Student: How can a binder grip a site where lysines and acidic side chains surround only small nonpolar patches? The target is a stress responsive A/B barrel domain protein from Solobacterium, and the binder is a nanobody.

Target: MIRHIVMFKLQAENHEESLKEAVTLAKTLTGLEEVASGEVVCNHKDADPTNYDFALVFDFVSFAALGAYQVHPEHLKLKALLKDKIQARSCVDYEI

Starting nanobody: QVQLVESGGGLVQAGGSLRLSCAASGFTYGDYVDAWFRRAPGKEREFVAAISSKGDITYYTDSVKGRFTISRDHAKNTVSLQMNSLRPEDTAVYYCARIVDPDGDSGGRLKPYWGQGTRVTVSA

Here is the predicted structure of the unmutated complex.
Amino acid sequence: MIRHIVMFKLQAENHEESLKEAVTLAKTLTGLEEVASGEVVCNHKDADPTNYDFALVFDFVSFAALGAYQVHPEHLKLKALLKDKIQARSCVDYEI
Amino acid sequence: QVQLVESGGGLVQAGGSLRLSCAASGFTYGDYVDAWFRRAPGKEREFVAAISSKGDITYYTDSVKGRFTISRDHAKNTVSLQMNSLRPEDTAVYYCARIVDPDGDSGGRLKPYWGQGTRVTVSA
């Protein structure tokens, strides 16, 4: 099982709206067959506001499934939605 | 106890319309996203459309954009998919999904719930 963690920091402009749209679309990605399980998490309102804004924690049965997910049209829609709204992105993949 | 029940599938000619409905019951609380997925013969399940719990955010896969409309009726706790200008390639079993986020923005594993599916057949 491969765990894929990706975190995003969004630009300040239209931040609340951008976050809602991204989180909503990201949650639907857990319905794709390539995704074994997942969660979408937001930075807590009481946490340091300079932290990343939200993260995806998705599990895949293999790197092949992760690869298929990354080129999936719905994943590409999330990338397109975020294209001009991302300040920072970080990712880690590890075996669980 | 939780249940999603799809209805409205059937046989229709190309260019025709159908309205799918998904009735949700037994869901007590939480944030969620409702979606329609479909499975064509011999293919994997694919995303069709999604709607936020408030109904203010919608998304569509490219092949249905402009033809399909997802909507929510809060009073009836239903989600509908209006499908216009149907094509033979839209032939599939359509599944309603509710993806529950039990802890909201605080994290936790998303809990996808699935209906049994309703068949849509679009003949040439």

Tutor: Burying a charge costs it its surrounding water, so a binder must offer polar partners while fitting against the site's helices, loop and strands. Every structure and binding effect here is computed rather than measured. Numbering runs sequentially along each chain, without an antibody scheme.

Student: What does Tyr59→Trp do in the nanobody's CDR2?

Tutor: Predicted affinity increases. Tyrosine rests against target Glu21 and Leu25, whereas tryptophan keeps Leu25 and reaches Lys77 and Leu81. The broader ring may cover enough nonpolar surface to offset a lost salt bridge between binder Arg45 and target Glu33. This mutant becomes the parent sequence.

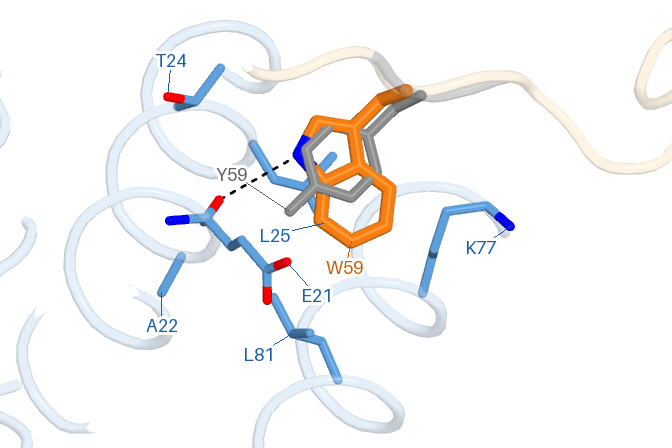
Tyr59→Trp near target Glu21, Leu25, Lys77 and Leu81, with the old side chain gray, the new one orange and target residues blue. Here and below, any dashes link polar atoms that lie close in one sampled model; only those that persist from model to model count as bonds in the text.

Student: And Ile57→Tyr/Gly107→His?

Tutor: The pair is predicted to be severely damaging. Ile57 in CDR2 lies against target Lys20, Glu21 and Thr24, while Gly107 in CDR3 grazes target Glu39 and Val41. No reliable binding mode emerges for the mutant. Either ring could crowd the interface, but their effects cannot be separated.

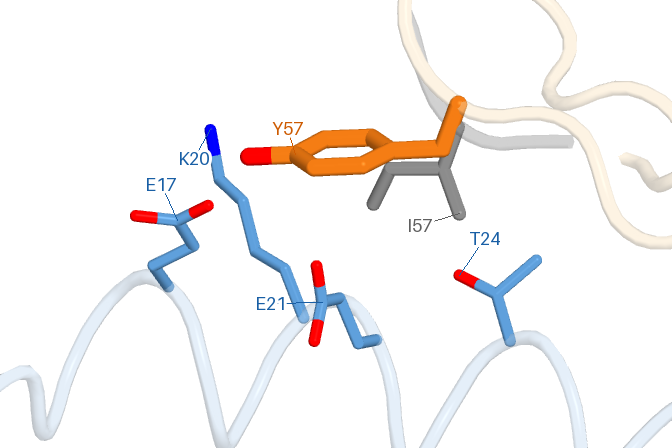
Ile57→Tyr beside target Glu17, Lys20, Glu21 and Thr24.

Student: What about Ile99→Leu in CDR3?

Tutor: Predicted affinity decreases sharply. Ile99 sits against target Thr28, and the leucine mutant cannot be placed with confidence. Both side chains are hydrophobic and equal in size, so the position of the branch probably matters.

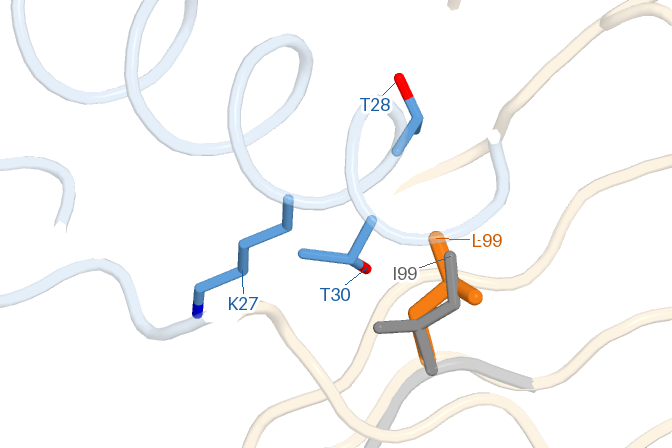
Ile99→Leu overlaid on the parent pose, near target Lys27, Thr28 and Thr30.

Student: How does Lys54→Asp in CDR2 fare?

Tutor: It is computed to be favorable. The lysine has no lasting partner, but aspartate forms a salt bridge with target Lys20, so complementary charge likely explains the gain. Binder Trp59 also trades its contact with target Leu81 for a hydrogen bond to Glu74. Asp54 joins Trp59 in the parent sequence.

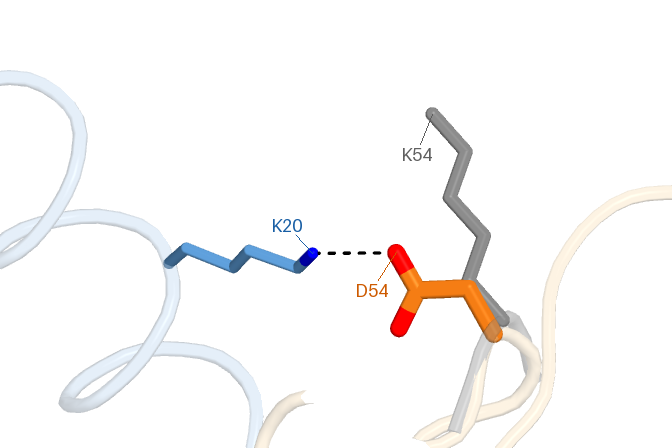
Lys54→Asp with target Lys20.

Student: What happens with Gly108→Val in CDR3?

Tutor: It is expected to hurt badly. Gly108 only brushes target Glu39, yet the mutant has no convincing placement. That light contact does not explain the loss; perhaps the loop needs glycine's backbone freedom.

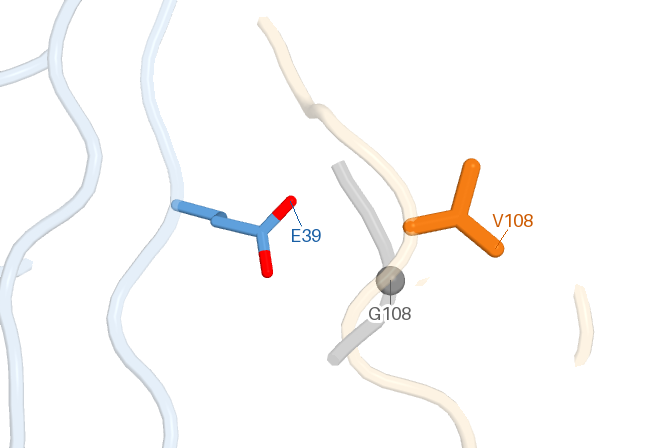
Gly108→Val near target Glu39.

Student: And Asp56→Gln/Ile99→Asn?

Tutor: Together they are predicted to be strongly deleterious. In the parent sequence, CDR2's Asp56 pairs with target Lys20 and Ile99 meets target Thr28. The mutant's binding geometry is uncertain. Removing the charge, making a hydrophobic contact polar, or both could be responsible.

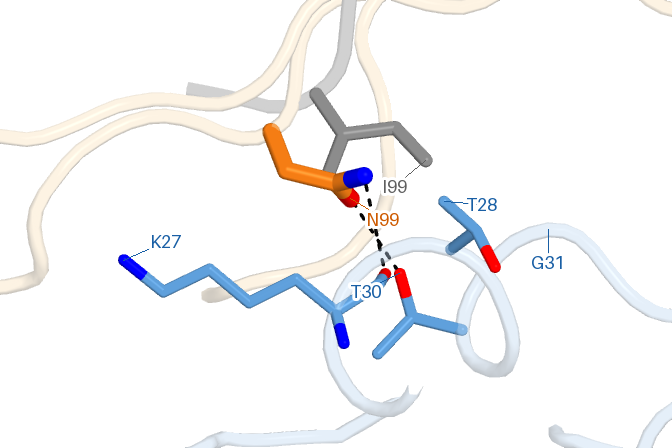
Ile99→Asn among target Lys27, Thr28, Thr30 and Gly31.

Student: What does Asp31→Gln do in CDR1?

Tutor: Predicted affinity decreases. Aspartate's salt bridge with target Lys27 gives way to a glancing contact, and binder Trp59 loses its hydrogen bond to target Glu74. A neutral amide seems a poor replacement for a carboxylate beside this lysine.

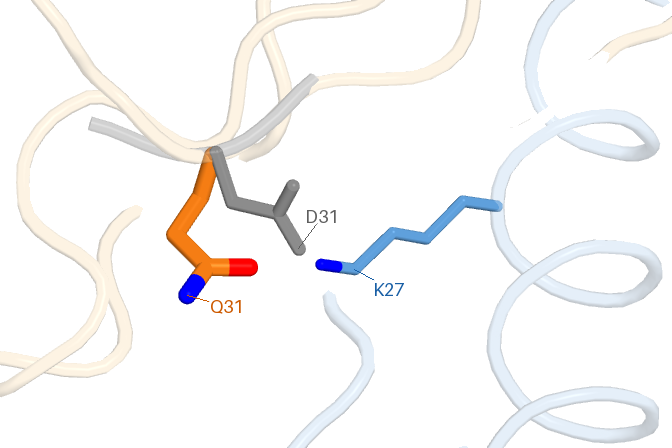
Asp31→Gln beside target Lys27.

Student: How about Trp59→Tyr/Pro112→Leu?

Tutor: This is predicted to be advantageous. The restored tyrosine keeps target Leu25 but gives up Lys77 and Glu74. In CDR3, where Pro112 has no stable contact, leucine reaches target Thr30, and binder Ile99 additionally meets target Lys27. The extra packing may outweigh what tryptophan provides, though neither substitution is tested alone in this background. Both enter the parent sequence, alongside Asp54.

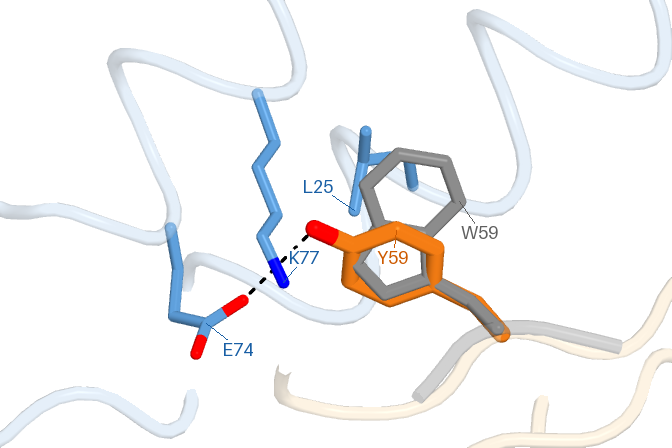
Trp59→Tyr with target Leu25, Glu74 and Lys77.

Student: What follows from Leu110→Tyr in CDR3?

Tutor: It is computed to be highly unfavorable. Leu110 nestles among target Lys27, Thr30 and Gly38, and its backbone hydrogen-bonds to that of Gly38. Tyrosine yields no dependable complex, possibly because its long, rigid ring cannot fit while the backbones stay paired.

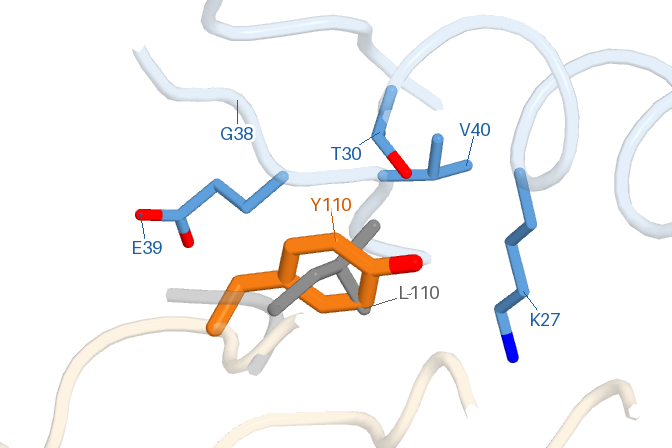
Leu110→Tyr among target Lys27, Thr30, Gly38, Glu39 and Val40.

Student: And next door, Arg109→Gly?

Tutor: A large decrease in affinity is predicted. Despite lying near the like charge of target Arg3, Arg109 forms salt bridges with target Glu39 and Asp59, hydrogen-bonds to Ser37 and the Val57 backbone, and lies along the strand from Ser37 to Glu39. The mutant lacks a credible binding mode, presumably because glycine has no side chain to sustain that network.

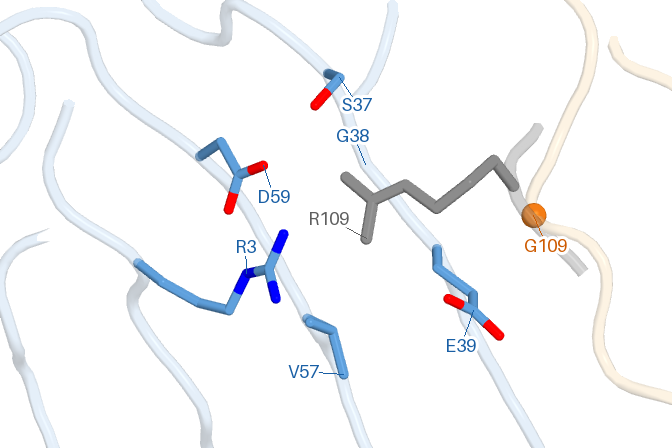
Arg109→Gly with target Arg3, Ser37, Glu39, Val57 and Asp59.

Student: What about Gly107→Ala/Gly108→Val?

Tutor: The combination is expected to hurt. Both glycines skim target Glu39. Val108 still does, but Ala107 has no persistent contact, and binder Arg109 stops packing against target Ser37, suggesting a shifted loop. The predicted loss is milder than with Gly108→Val alone, but the parent sequence differs, so alanine cannot be credited.

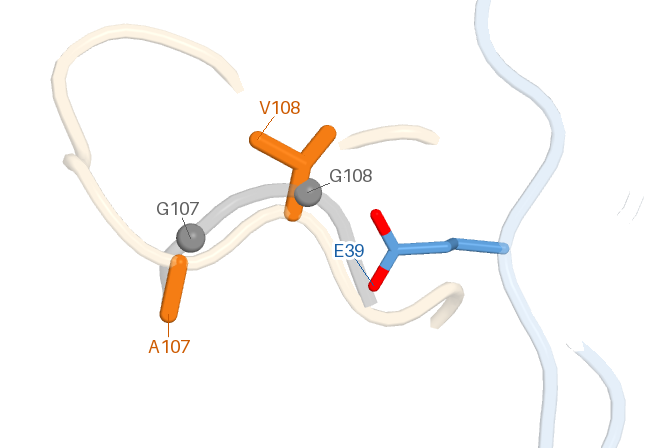
Gly107→Ala/Gly108→Val near target Glu39.

Student: And Gly107→Ala/Gly108→Ser?

Tutor: This too is computed to be unfavorable. Both new residues retain the faint contact with target Glu39, yet binder Arg109 again loses its packing with target Ser37. Since small, polar serine gives a similar result to valine, loop conformation may matter more here than side-chain chemistry.

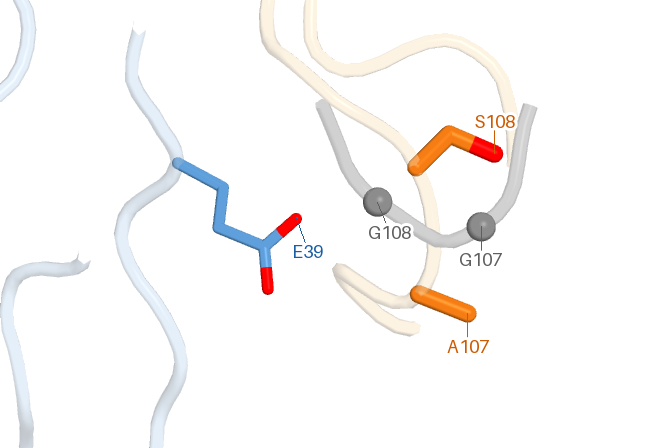
Gly107→Ala/Gly108→Ser near target Glu39.

Student: What does Ile99→Ala do?

Tutor: It is predicted to be very damaging. Ile99 now contacts target Lys27 and Thr28, and with alanine no trustworthy arrangement appears. A methyl group probably leaves a gap. Taken with the leucine mutant, this suggests that both volume and shape count.

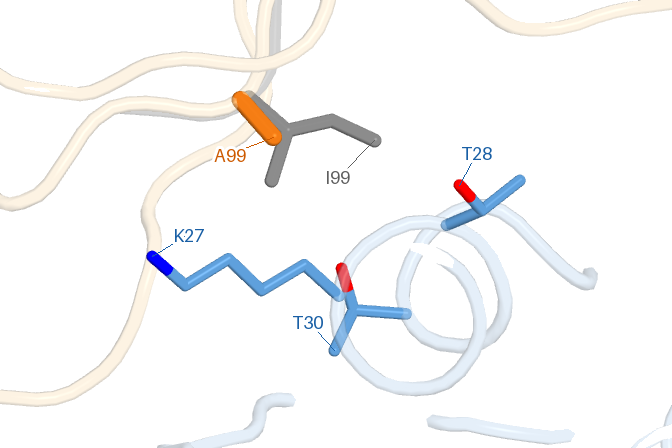
Ile99→Ala overlaid on the parent pose, near target Lys27, Thr28 and Thr30.

Student: How does Tyr29→Phe in CDR1 fare?

Tutor: It is predicted to be neutral. Neither ring engages the target steadily, so the hydroxyl appears dispensable. The parent sequence keeps tyrosine.

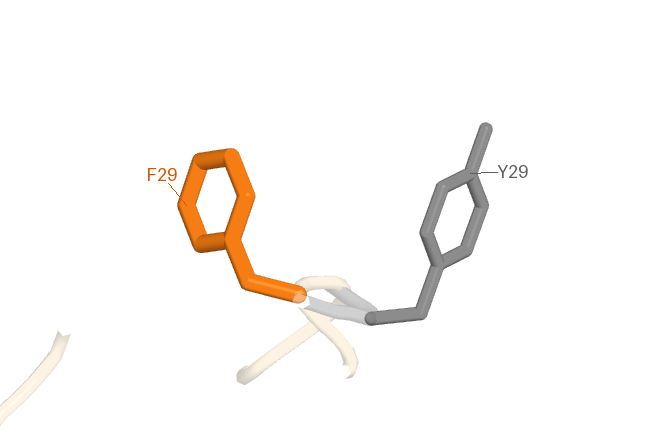
Tyr29→Phe, with no target residue near enough to be drawn.

Student: And Asp101→Tyr in CDR3?

Tutor: Predicted affinity decreases greatly. Asp101 both presses against target Lys27 and pairs with its charge, while the mutant cannot be positioned reliably. The lost charge is a plausible cause, perhaps compounded by the ring's bulk.

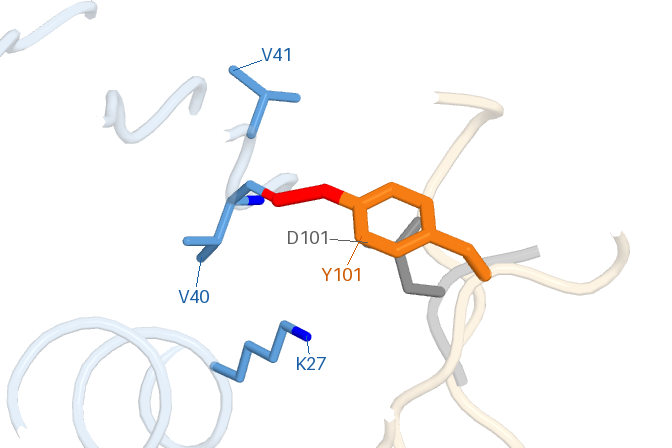
Asp101→Tyr near target Lys27, Val40 and Val41.

Student: What about Tyr59→Met?

Tutor: It is predicted to be tolerated, with no clear change. Tyrosine contacts target Leu25, and flexible methionine spreads over Glu21, Thr24 and Leu25. Several large side chains can apparently cover that leucine, and touching more residues need not help. Tyr59 stays.

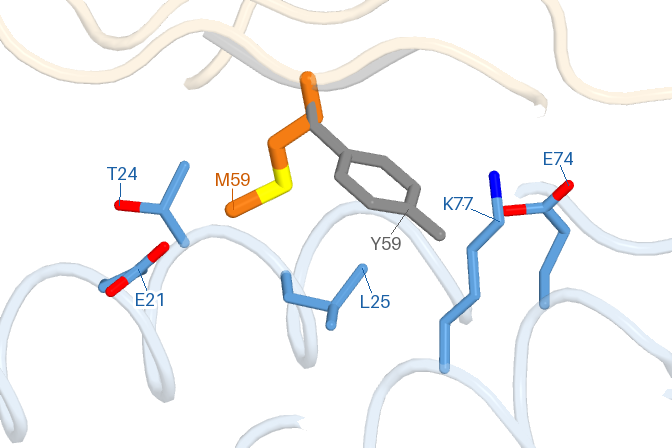
Tyr59→Met with target Glu21, Thr24, Leu25, Glu74 and Lys77.

Student: What happens with Asp54→Asn?

Tutor: It is predicted to be deleterious. Asparagine loses the salt bridge to target Lys20 and finds no other partner. Binder Asp56 also lets go of that lysine, and binder Ile99 of target Thr28. Because asparagine is about the size of aspartate, charge is the likely difference.

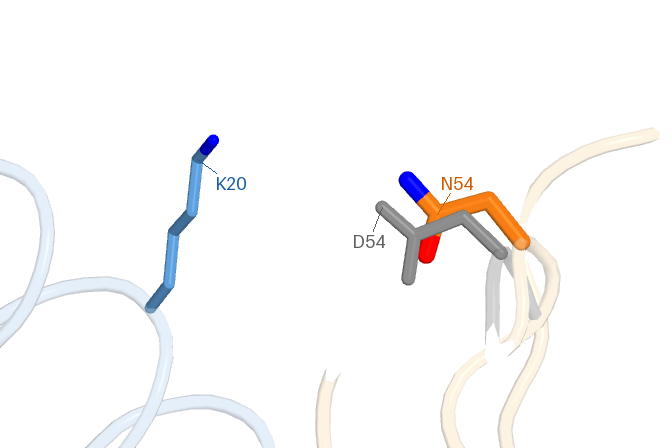
Asp54→Asn with target Lys20.

Student: And Asp54→Gln/Asp101→Gly?

Tutor: That mutant is computed to be strongly unfavorable. The aspartates pair with target Lys20 and Lys27, respectively, and without them the complex is poorly defined. This fits the single substitutions at both positions, though each one's share is unknown.

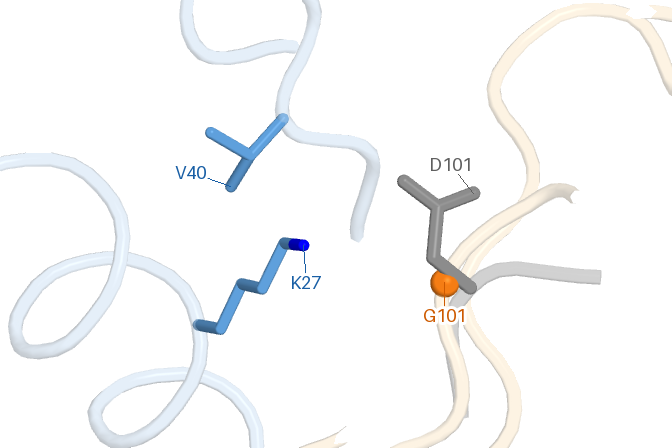
Asp101→Gly overlaid on the parent pose, near target Lys27 and Val40.

Student: What does Arg109→Tyr do?

Tutor: It is expected to hurt, though less than glycine. Tyrosine hydrogen-bonds to target Arg3 and Asp59 and still lies over Gly38 and Glu39, but the salt bridges disappear. Binder Ile99, Leu110 and Trp114 also lose packing against target Thr28, Gly38 and Gly31, respectively. A large, neutral side chain seems to replace arginine only in part.

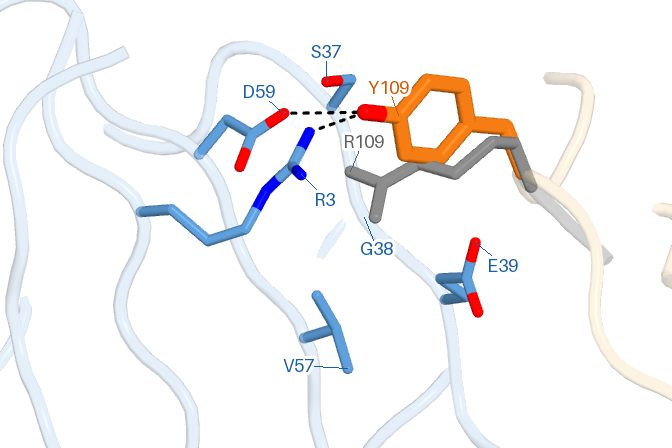
Arg109→Tyr with target Arg3, Ser37, Gly38, Glu39 and Asp59.

Student: Which sequence ranks highest overall?

Tutor: The one differing from the start by Lys54→Asp/Pro112→Leu, with position 59 back at tyrosine. Its predicted binding is far better than the starting nanobody's, although confidence in the modelled interface is moderate.

Final nanobody: QVQLVESGGGLVQAGGSLRLSCAASGFTYGDYVDAWFRRAPGKEREFVAAISSDGDITYYTDSVKGRFTISRDHAKNTVSLQMNSLRPEDTAVYYCARIVDPDGDSGGRLKLYWGQGTRVTVSA

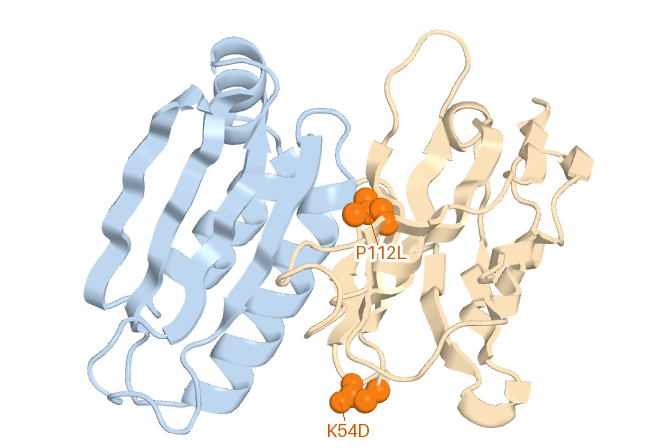
The final complex, with the target pale blue, the binder pale orange, and the Asp54 and Leu112 side chains as orange spheres.

Student: So what does this target want from a binder?

Tutor: The predictions favor matched charges around closely fitted aliphatic side chains. Binder Asp54 and Asp56 face target Lys20, binder Asp31 and Asp101 face target Lys27, and binder Arg109 reaches target Glu39 and Asp59. The case for Asp56 is less direct, since it is never changed alone.

Against the target helix from Lys27 to Thr30, they favor isoleucine at binder position 99, leucine at 110 and probably leucine at 112. Position 59 is more permissive, accepting tyrosine, tryptophan or methionine over target Leu25.

They argue against neutralizing those charged binder residues, shrinking or rebranching Ile99, putting a bulky ring at 110, or replacing the glycine pair at 107 and 108, which may let CDR3 set its arginine against the target strands.